Mutations in a minibinder against a Rhodospirillales PAS domain

The surface that the binder covers on this PAS domain-containing protein from Rhodospirillales is a largely hydrophobic face of β-sheet, bordered by loops and helices. The 64-residue starting design pairs a strand with the edge of the sheet and lays its third helix across the face. All structures and binding effects described here come from computation, and none has been measured.

Target sequence: MPERPPAARADFPVESLTPWIGHIQIVERIGDGDSVRHRVRLVGTRIVYYEGRDNTGKFLDDVIPMDQRDELLEPYRRCADSRAPVYTSFYNCSEAAISSQLERLILPLAADGKTIDQFLVAIYRAAT

Starting binder: MKKKNKTVTVDFSPLFGKKPEELPSGIVNSVAEAEKRKGINSKITKARRKLDKLALRYLLIVKR

Co-folded model of the target and the binder:
């Protein structure tokens, strides 16, 4: 039997995300196959602080160095392929950002219940 | 601050077969178990608890 469809963006109205406010990012998944691109639609203020810049409206492949794209975009590909949450932990070390270990949760979203068209992303510092 | 040596990706797909009432325990245990299998010594932190709560809410919506 097919599993239940992924959640939709509408399942997460902004008031339901208050416990994670500032730590939420929305990423669009545009295209299919080898032409898939990821565009930042919304980024929380804490994420801007961690990353040292506001990437809203930018494509991730435009802001990630070519030699790092496979590593940094693979979690999004895995999330779309598995249609399930993906958790990653990575080290952020840019001159504009606070150097820290980050923990990221990527959740697949499908407005039509079929095609993964967005990701609900949450990012926190791993430090206790 | 130069080295990136702790990247962990956890796939929650195995949890989709669990009953709704099993999800909170299964999520936390599955993440911790996957980290142990990757040789990562981790503790449940405040940040991890926040992310686990969001993942749980997502999985409960999907399972309903």
């Amino acid at each position: 039997m097919p599993e239940r469809p992924p959640a939709a963006r509408a399942d997460f109205p902004v008031e339901s995300l208050t416990p994670w406010i500032g730590h939420i990012q929305i990423v669009e998944r545009i295209g299919d196959g080898d032409s898939v691109r990821h565009r930042v639609r919304l980024v929380g203020t804490r994420i801007v602080y961690y990353e040292g810049r506001d990437n809203t409206g930018k494509f991730l492949d435009d802001v990630i160095p070519m030699d790092q794209r496979d590593e940094l975009l693979e979690p999004y590909r895995r999330c779309a392929d598995s249609r399930a949450p993906v958790y990653t932990s990575f080290y952020n070390c840019s001159e504009a950002a606070i150097s820290s270990q980050l923990e990221r949760l990527i959740l697949p979203l499908a407005a039509d219940g079929k095609t993964i068209d967005q990701f609900l992303v949450a990012i926190y510092r791993a430090a206790t | 601050m130069k080295k990136k040596n702790k990247t962990v990706t956890v796939d929650f797909s195995p949890l989709f077969g669990k009953k709704p009432e099993e999800l909170p325990s299964g999520i936390v245990n599955s993440v911790a178990e996957a980290e142990k299998r990757k040789g990562i010594n981790s503790k449940i932190t405040k940040a991890r608890r926040k992310l686990d709560k969001l993942a749980l809410r997502y999985l409960l919506i999907v399972k309903r």

Each round mutates the running best, initially the starting binder, and is compared with it.

Round 1. With Lys6Leu + Phe12Met + Lys53Gln + Leu54Lys, predicted affinity falls sharply, and the set is dropped. No reliable pose emerges. Both original lysines only graze the target, whereas binder Phe12 rests on target Pro85 and Tyr87, and binder Leu54 on target Trp20, Leu105 and Leu107. A charge in that last, hydrophobic site is a plausible culprit, though it is not tested alone.

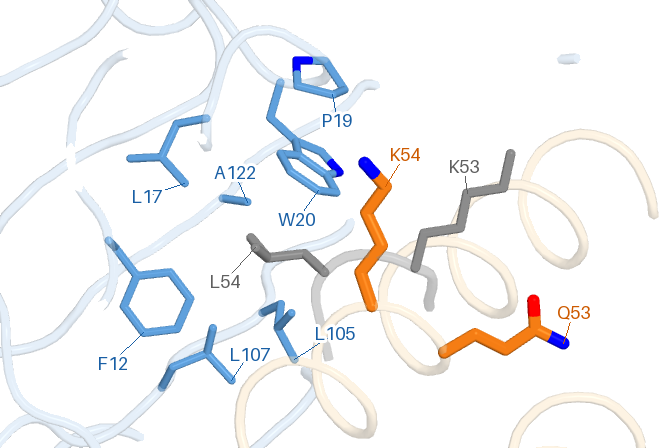
Leu54Lys and Lys53Gln, laid onto the earlier pose near target Trp20, Leu105 and Leu107, with old side chains gray, new ones orange and target residues blue. Throughout, dashed lines are the polar contacts of just the one model drawn; the discussion ignores those that don't recur across predictions.

Round 2. Leu51Gln is predicted to bind worse and is not kept. The leucine sits in the third helix, against target Tyr87, Glu103, Leu105, Ala122 and Tyr124. The variant has no dependable pose, probably because an amide is costly to bury in such mostly nonpolar surroundings.

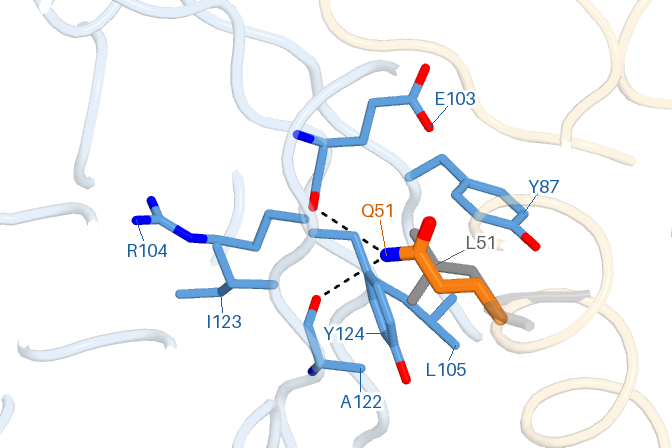
Leu51Gln among target Tyr87, Leu105 and Tyr124.

Round 3. The predicted effect of Lys6Ile + Ala47Arg is positive, and the pair enters the running best. The pose shifts: binder residue 6, formerly in light contact, now makes backbone hydrogen bonds to target Thr88 and Ser89, while binder Val8 and Val10 lose their strand pairing. Position 47 trades packing on target Tyr124 for glancing contact with Glu103, Arg125 and Ala127. Neither mutation can be credited alone.

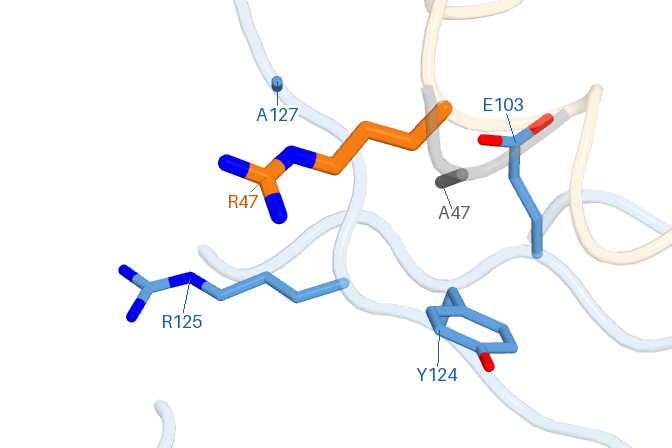
Ala47Arg near target Glu103, Tyr124, Arg125 and Ala127.

Round 4. Lys50Gln raises predicted affinity greatly and is carried forward. Like the lysine, this helical glutamine hydrogen-bonds to target Pro19 and Trp20 and lies on Tyr124, although it packs less on Trp20. The pose shifts again, with binder Val8 pairing with target Ser89 and binder Thr9 bonding to target Thr88. A neutral donor may suit this aromatic rim better than a charge, but the local contacts hardly explain so large a gain.

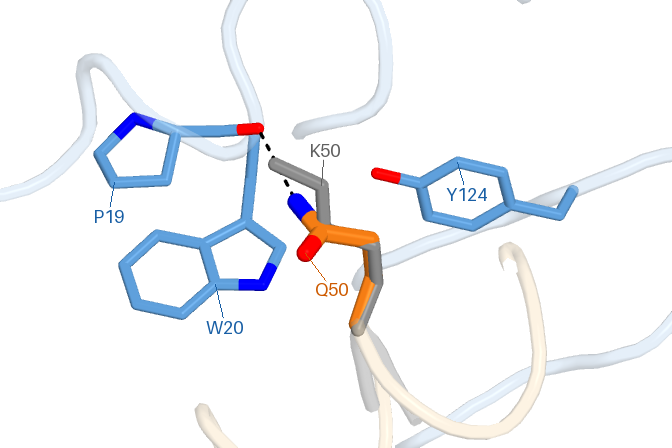
Lys50Gln beside target Pro19, Trp20 and Tyr124.

Round 5. Asp11Asn + Phe16Tyr + Lys53Arg + Ala55Arg is predicted to bind much worse and is discarded. Binder residue 11 loses its salt bridge with target Arg78 and moves to target Asp54 and Thr56 as the strand pairing breaks. Position 16 leaves target Arg4 and Ala84, and position 53 remains peripheral. Binder Arg55 brings a bulky charge against target Pro85 and Leu105, so several causes are possible.

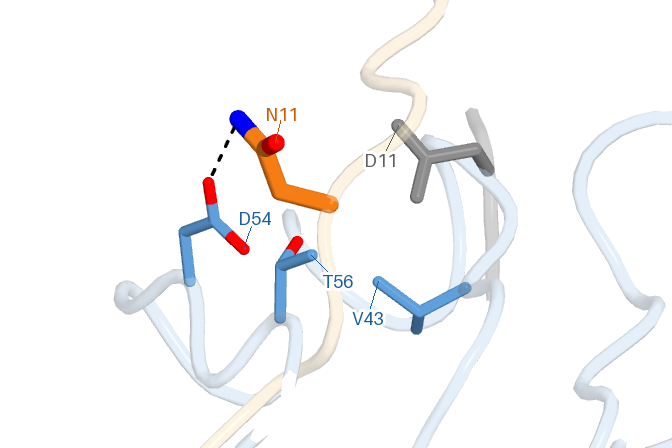
Asp11Asn near target Val43, Asp54 and Thr56, with the old binder laid onto the new pose.

Round 6. For Asp52Phe the predicted effect is strongly negative, and the running best stands. The helical aspartate has no steady target partner, while the new ring packs on target Tyr87. However, binder Val8 and Thr9 lose hydrogen bonds to target Thr88, and binder Asp11 its packing on target Arg78. In this background, the added contact seems to come at the strand's expense.

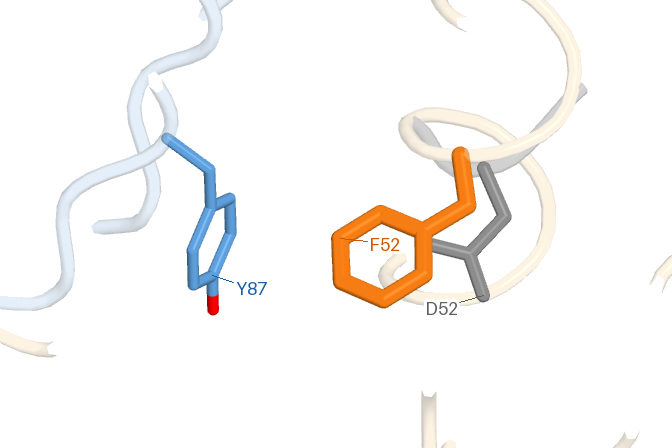
Asp52Phe next to target Tyr87.

Round 7. Predicted affinity falls steeply with Phe12Met, which is set aside. Just past the binder strand, the phenylalanine covers target Pro85 and Tyr87 and makes a backbone hydrogen bond to Pro85. Methionine packs on target Ala84 and Pro85 but loses that bond, and the strand slips out of register. Its flexible chain may hold the strand's end less firmly.

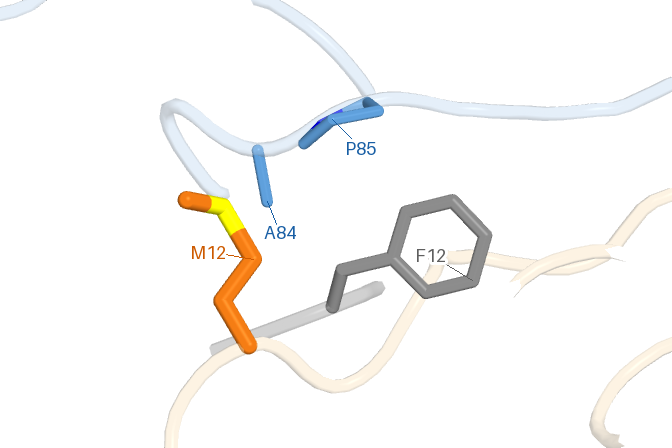
Phe12Met near target Ala84 and Pro85, with the old binder laid onto the new pose.

Round 8. Asn5Lys + Val62Ile is predicted to bind far worse, so neither is retained. The loop asparagine only brushes target Tyr91, whereas lysine lies against target Glu71. At the other end, isoleucine keeps the valine's packing on target Pro6 and Ala7 and adds a backbone hydrogen bond to Arg4. The loss of the binder strand's bonds to target Thr88 and Ser89 may outweigh these additions.

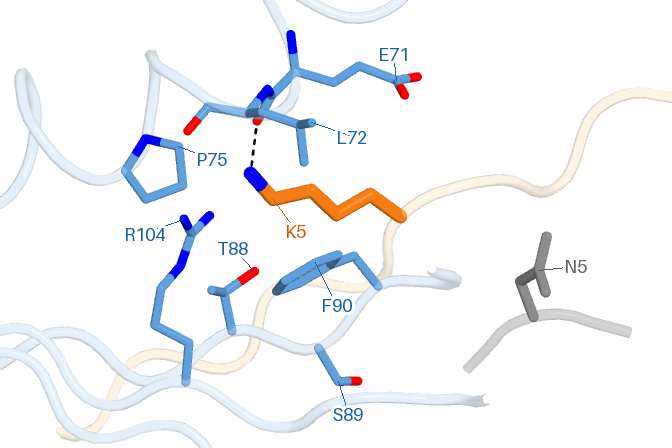
Asn5Lys near target Glu71, Leu72 and Phe90, with the old binder laid onto the new pose.

Round 9. Lys3Tyr + Thr7Tyr + Thr9Phe + Tyr58Phe has a large negative predicted effect and is dropped. No trustworthy pose is found. Binder Lys3 has no steady partner, but the binder's threonines hydrogen-bond to target Glu71 and Thr88, and its Tyr58 to the backbone of target Ala7 and Pro108. Lost hydroxyls or added bulk along the strand could be responsible.

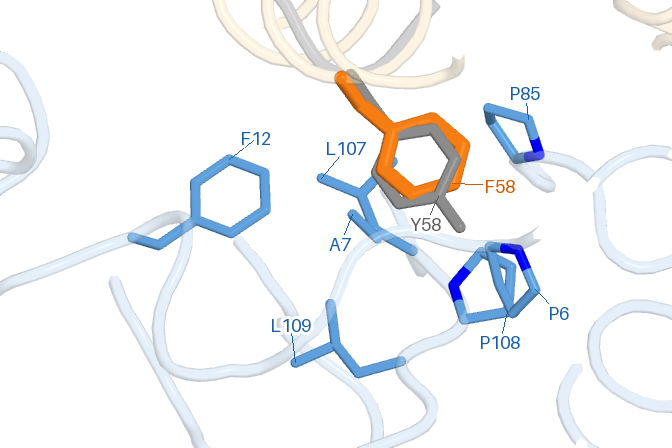
Tyr58Phe among target Ala7, Phe12, Pro85 and Pro108.

Round 10. Asp11Ala lowers predicted affinity sharply and is not adopted. Alanine cannot replace the salt bridge to target Arg78 and finds no steady contact. The pose shifts and the strand's bonds to target Thr88 and Ser89 disappear. Together with round 5, this suggests that the acid helps locate the strand.

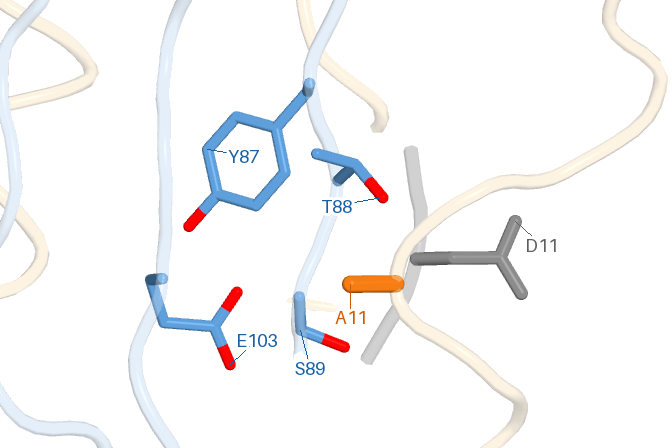
Asp11Ala with target Tyr87, Thr88 and Ser89, the old binder laid onto the new pose.

Round 11. Thr7Asn + Ser42Arg + Asp52Phe + Arg57Leu is predicted to bind better and becomes the running best. Position 7 leaves target Glu71 to pair with Ser89 and hydrogen-bond to Gln101. Loop position 42, previously unengaged, reaches target Ser89 and Ala126. Binder Leu57 gives up the arginine's hydrogen bond to target Ser16 but still packs on target Phe12 and Trp20. Binder Phe52 meets target Tyr87 as in round 6, so its cost there appears to depend on context or to be offset here.

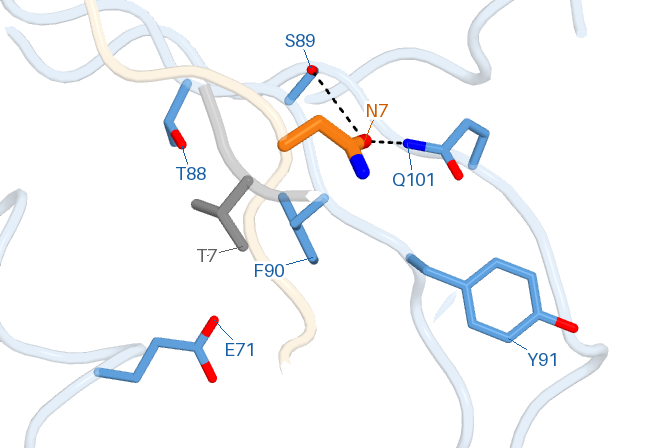
Thr7Asn near target Glu71, Ser89 and Gln101.

Round 12. With Arg42Lys, predicted affinity falls heavily, and arginine stays. Lysine preserves the charge and the hydrogen bond to target Ser89 but not the packing on Ala126. Binder Asn5 and Ile6 also lose backbone bonds to target Glu71, and Asn5 its pairing with target Tyr91. Charge alone appears insufficient.

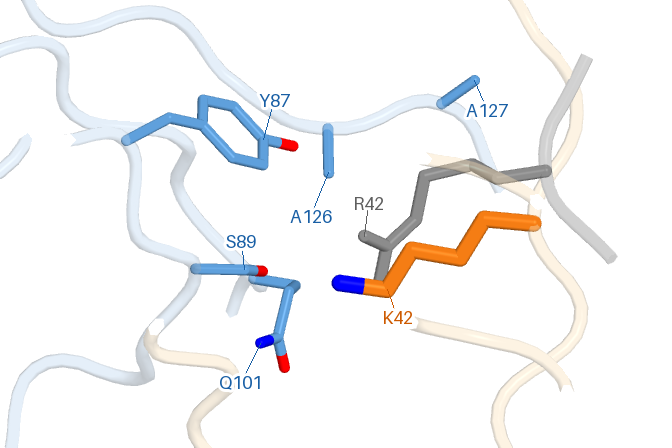
Arg42Lys between target Ser89 and Ala126.

Round 13. The predicted effect of Arg42Ser is also strongly negative, and it is discarded. Serine only grazes target Ala127, and binder Asn7 loses a hydrogen bond and packing with target Ser89. This reversion isolates one mutation from round 11 and suggests that arginine's reach and broad, flat tip support the present interface.

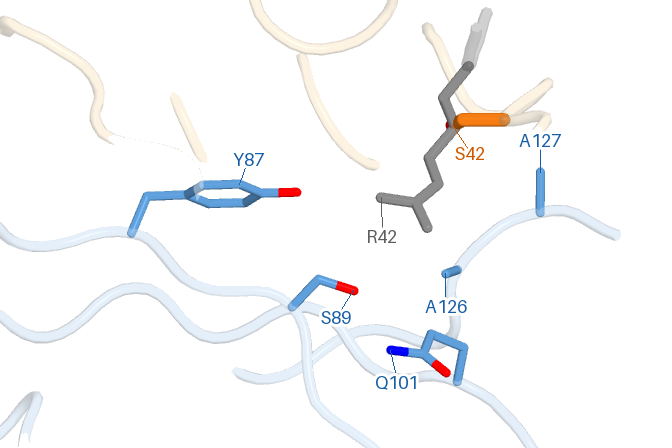
Arg42Ser near target Ser89, Ala126 and Ala127.

Round 14. Phe12Leu leaves predicted affinity about unchanged, and the running best keeps phenylalanine. Leucine loses contact with target Tyr87 but maintains both packing and the backbone bond at Pro85. Methionine loses that bond in an earlier background, so holding it may matter more than having a ring.

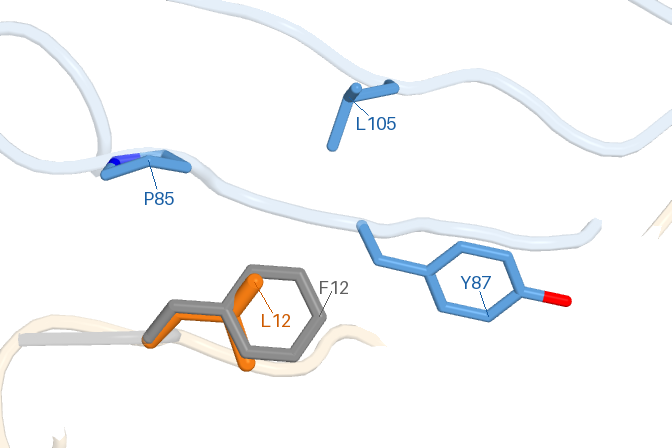
Phe12Leu beside target Pro85 and Tyr87.

Round 15. Lys2Arg is predicted to bind about equally well and is not carried forward. Near the binder's amino terminus, lysine skims target Asp67, and arginine skims Asp67 and Gln68. A distant salt bridge forms between binder Arg64 and target Asp11, with no evident benefit.

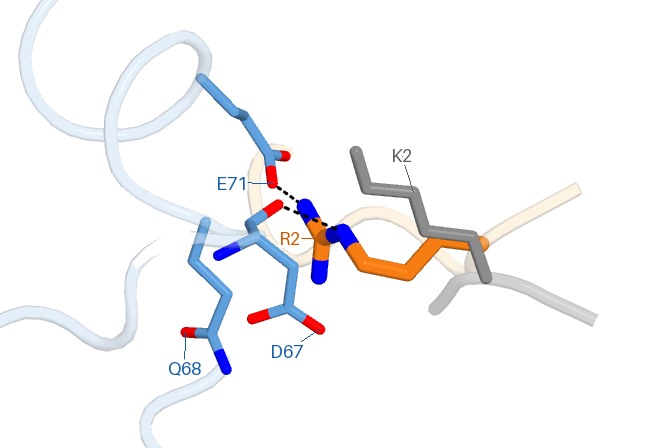
Lys2Arg near target Asp67 and Gln68.

Round 16. Predicted affinity falls a long way with Thr45Ile, which is dropped. The loop threonine has only faint contact with target Ala127, and isoleucine has no steady partner. Binder Asn5 and Ile6 lose their backbone bonds, as in round 12. The contacts at position 45 do not explain the penalty.

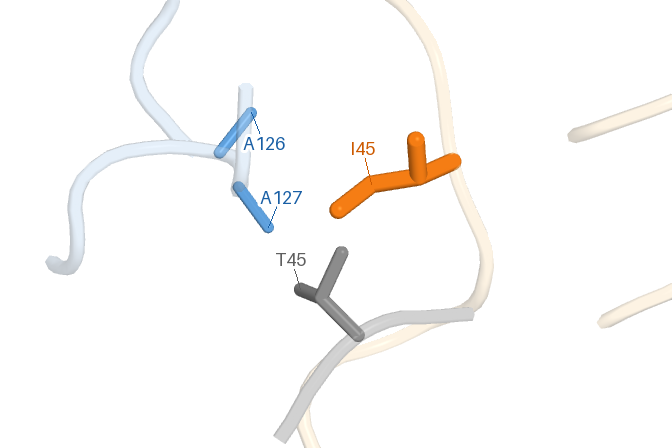
Thr45Ile near target Ala126 and Ala127, with the old binder laid onto the new pose.

Round 17. The predicted effect of Val62Leu is essentially neutral, so valine remains. Either side chain lies on target Arg4, Pro6 and Ala7 from the end of the third helix. This edge site seems to accommodate a slightly longer aliphatic group without rewarding it.

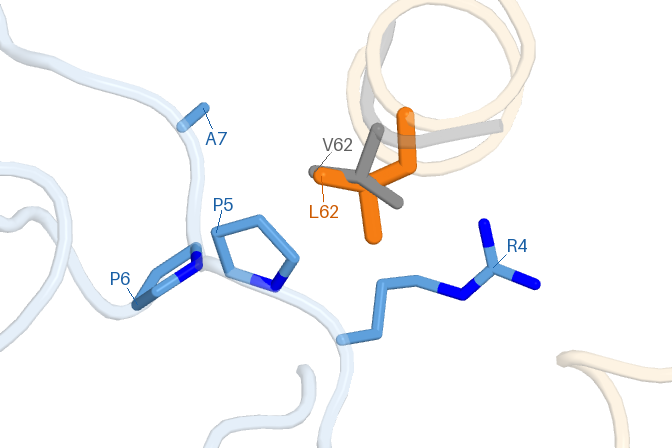
Val62Leu against target Arg4, Pro6 and Ala7.

Round 18. Leu54Met makes little difference to predicted affinity and is not kept. Methionine retains target Trp20, Leu105 and Leu107 and extends to Ile24 and Leu120, while binder Asn7 loses a hydrogen bond to target Ser89. The pocket apparently accepts either hydrophobic shape.

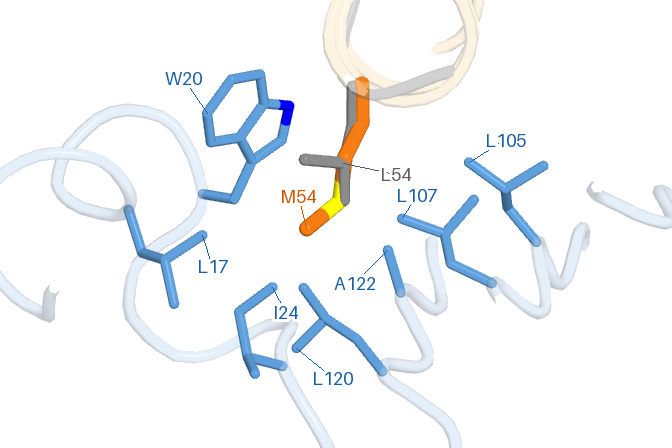
Leu54Met among target Trp20, Ile24, Leu105, Leu107 and Leu120.

Round 19. Tyr58Lys is predicted to bind much worse and is discarded. Lysine still lies against target Ala7, Phe12, Pro85 and Leu107, but loses the tyrosine's hydrogen bonds to the backbone of target Ala7 and Pro108. The site probably needs both a ring to fill it and a hydroxyl to satisfy the backbone.

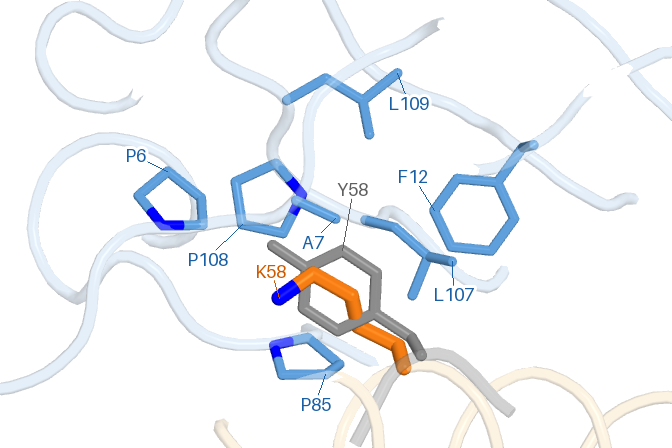
Tyr58Lys among target Ala7, Phe12, Leu107 and Pro108.

The best design overall is that of round 11, carrying Lys6Ile + Thr7Asn + Ser42Arg + Ala47Arg + Lys50Gln + Asp52Phe + Arg57Leu. It is predicted to bind far better than the start, with a confidently modelled interface.

Final binder: MKKKNINVTVDFSPLFGKKPEELPSGIVNSVAEAEKRKGINRKITKRRRQLFKLALLYLLIVKR

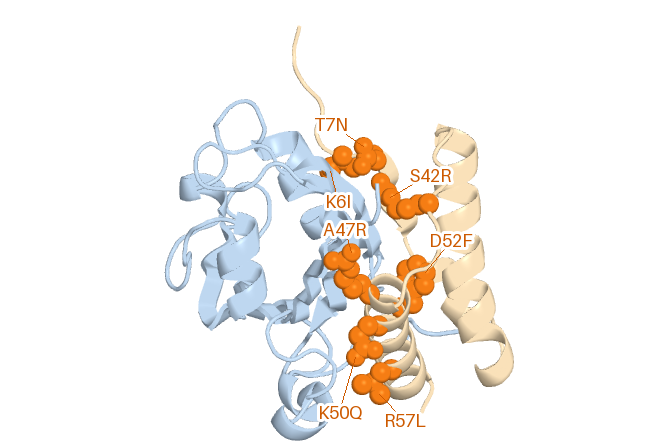
The final complex, with the target pale blue, the binder pale orange and side chains that differ from the start as orange spheres.

The predictions favor a binder whose residues 5 to 12 run along the target edge from Tyr91 to Pro85, with an acid at position 11 near target Arg78 and phenylalanine or leucine at 12. On the third helix, they favor leucine at 51 and leucine or methionine at 54 over the hydrophobic patch around target Leu105. They also favor glutamine at 50 by target Pro19 and Trp20, and tyrosine at 58 to bond to the target backbone. In the binder's loop, arginine at 42, reaching target Ser89 and Ala126, and threonine at 45 are preferred, while positions 2 and 62 tolerate the conservative swaps tried. The predictions argue against polar or charged groups in the hydrophobic patch, and against extra contacts that cost the strand its pairing.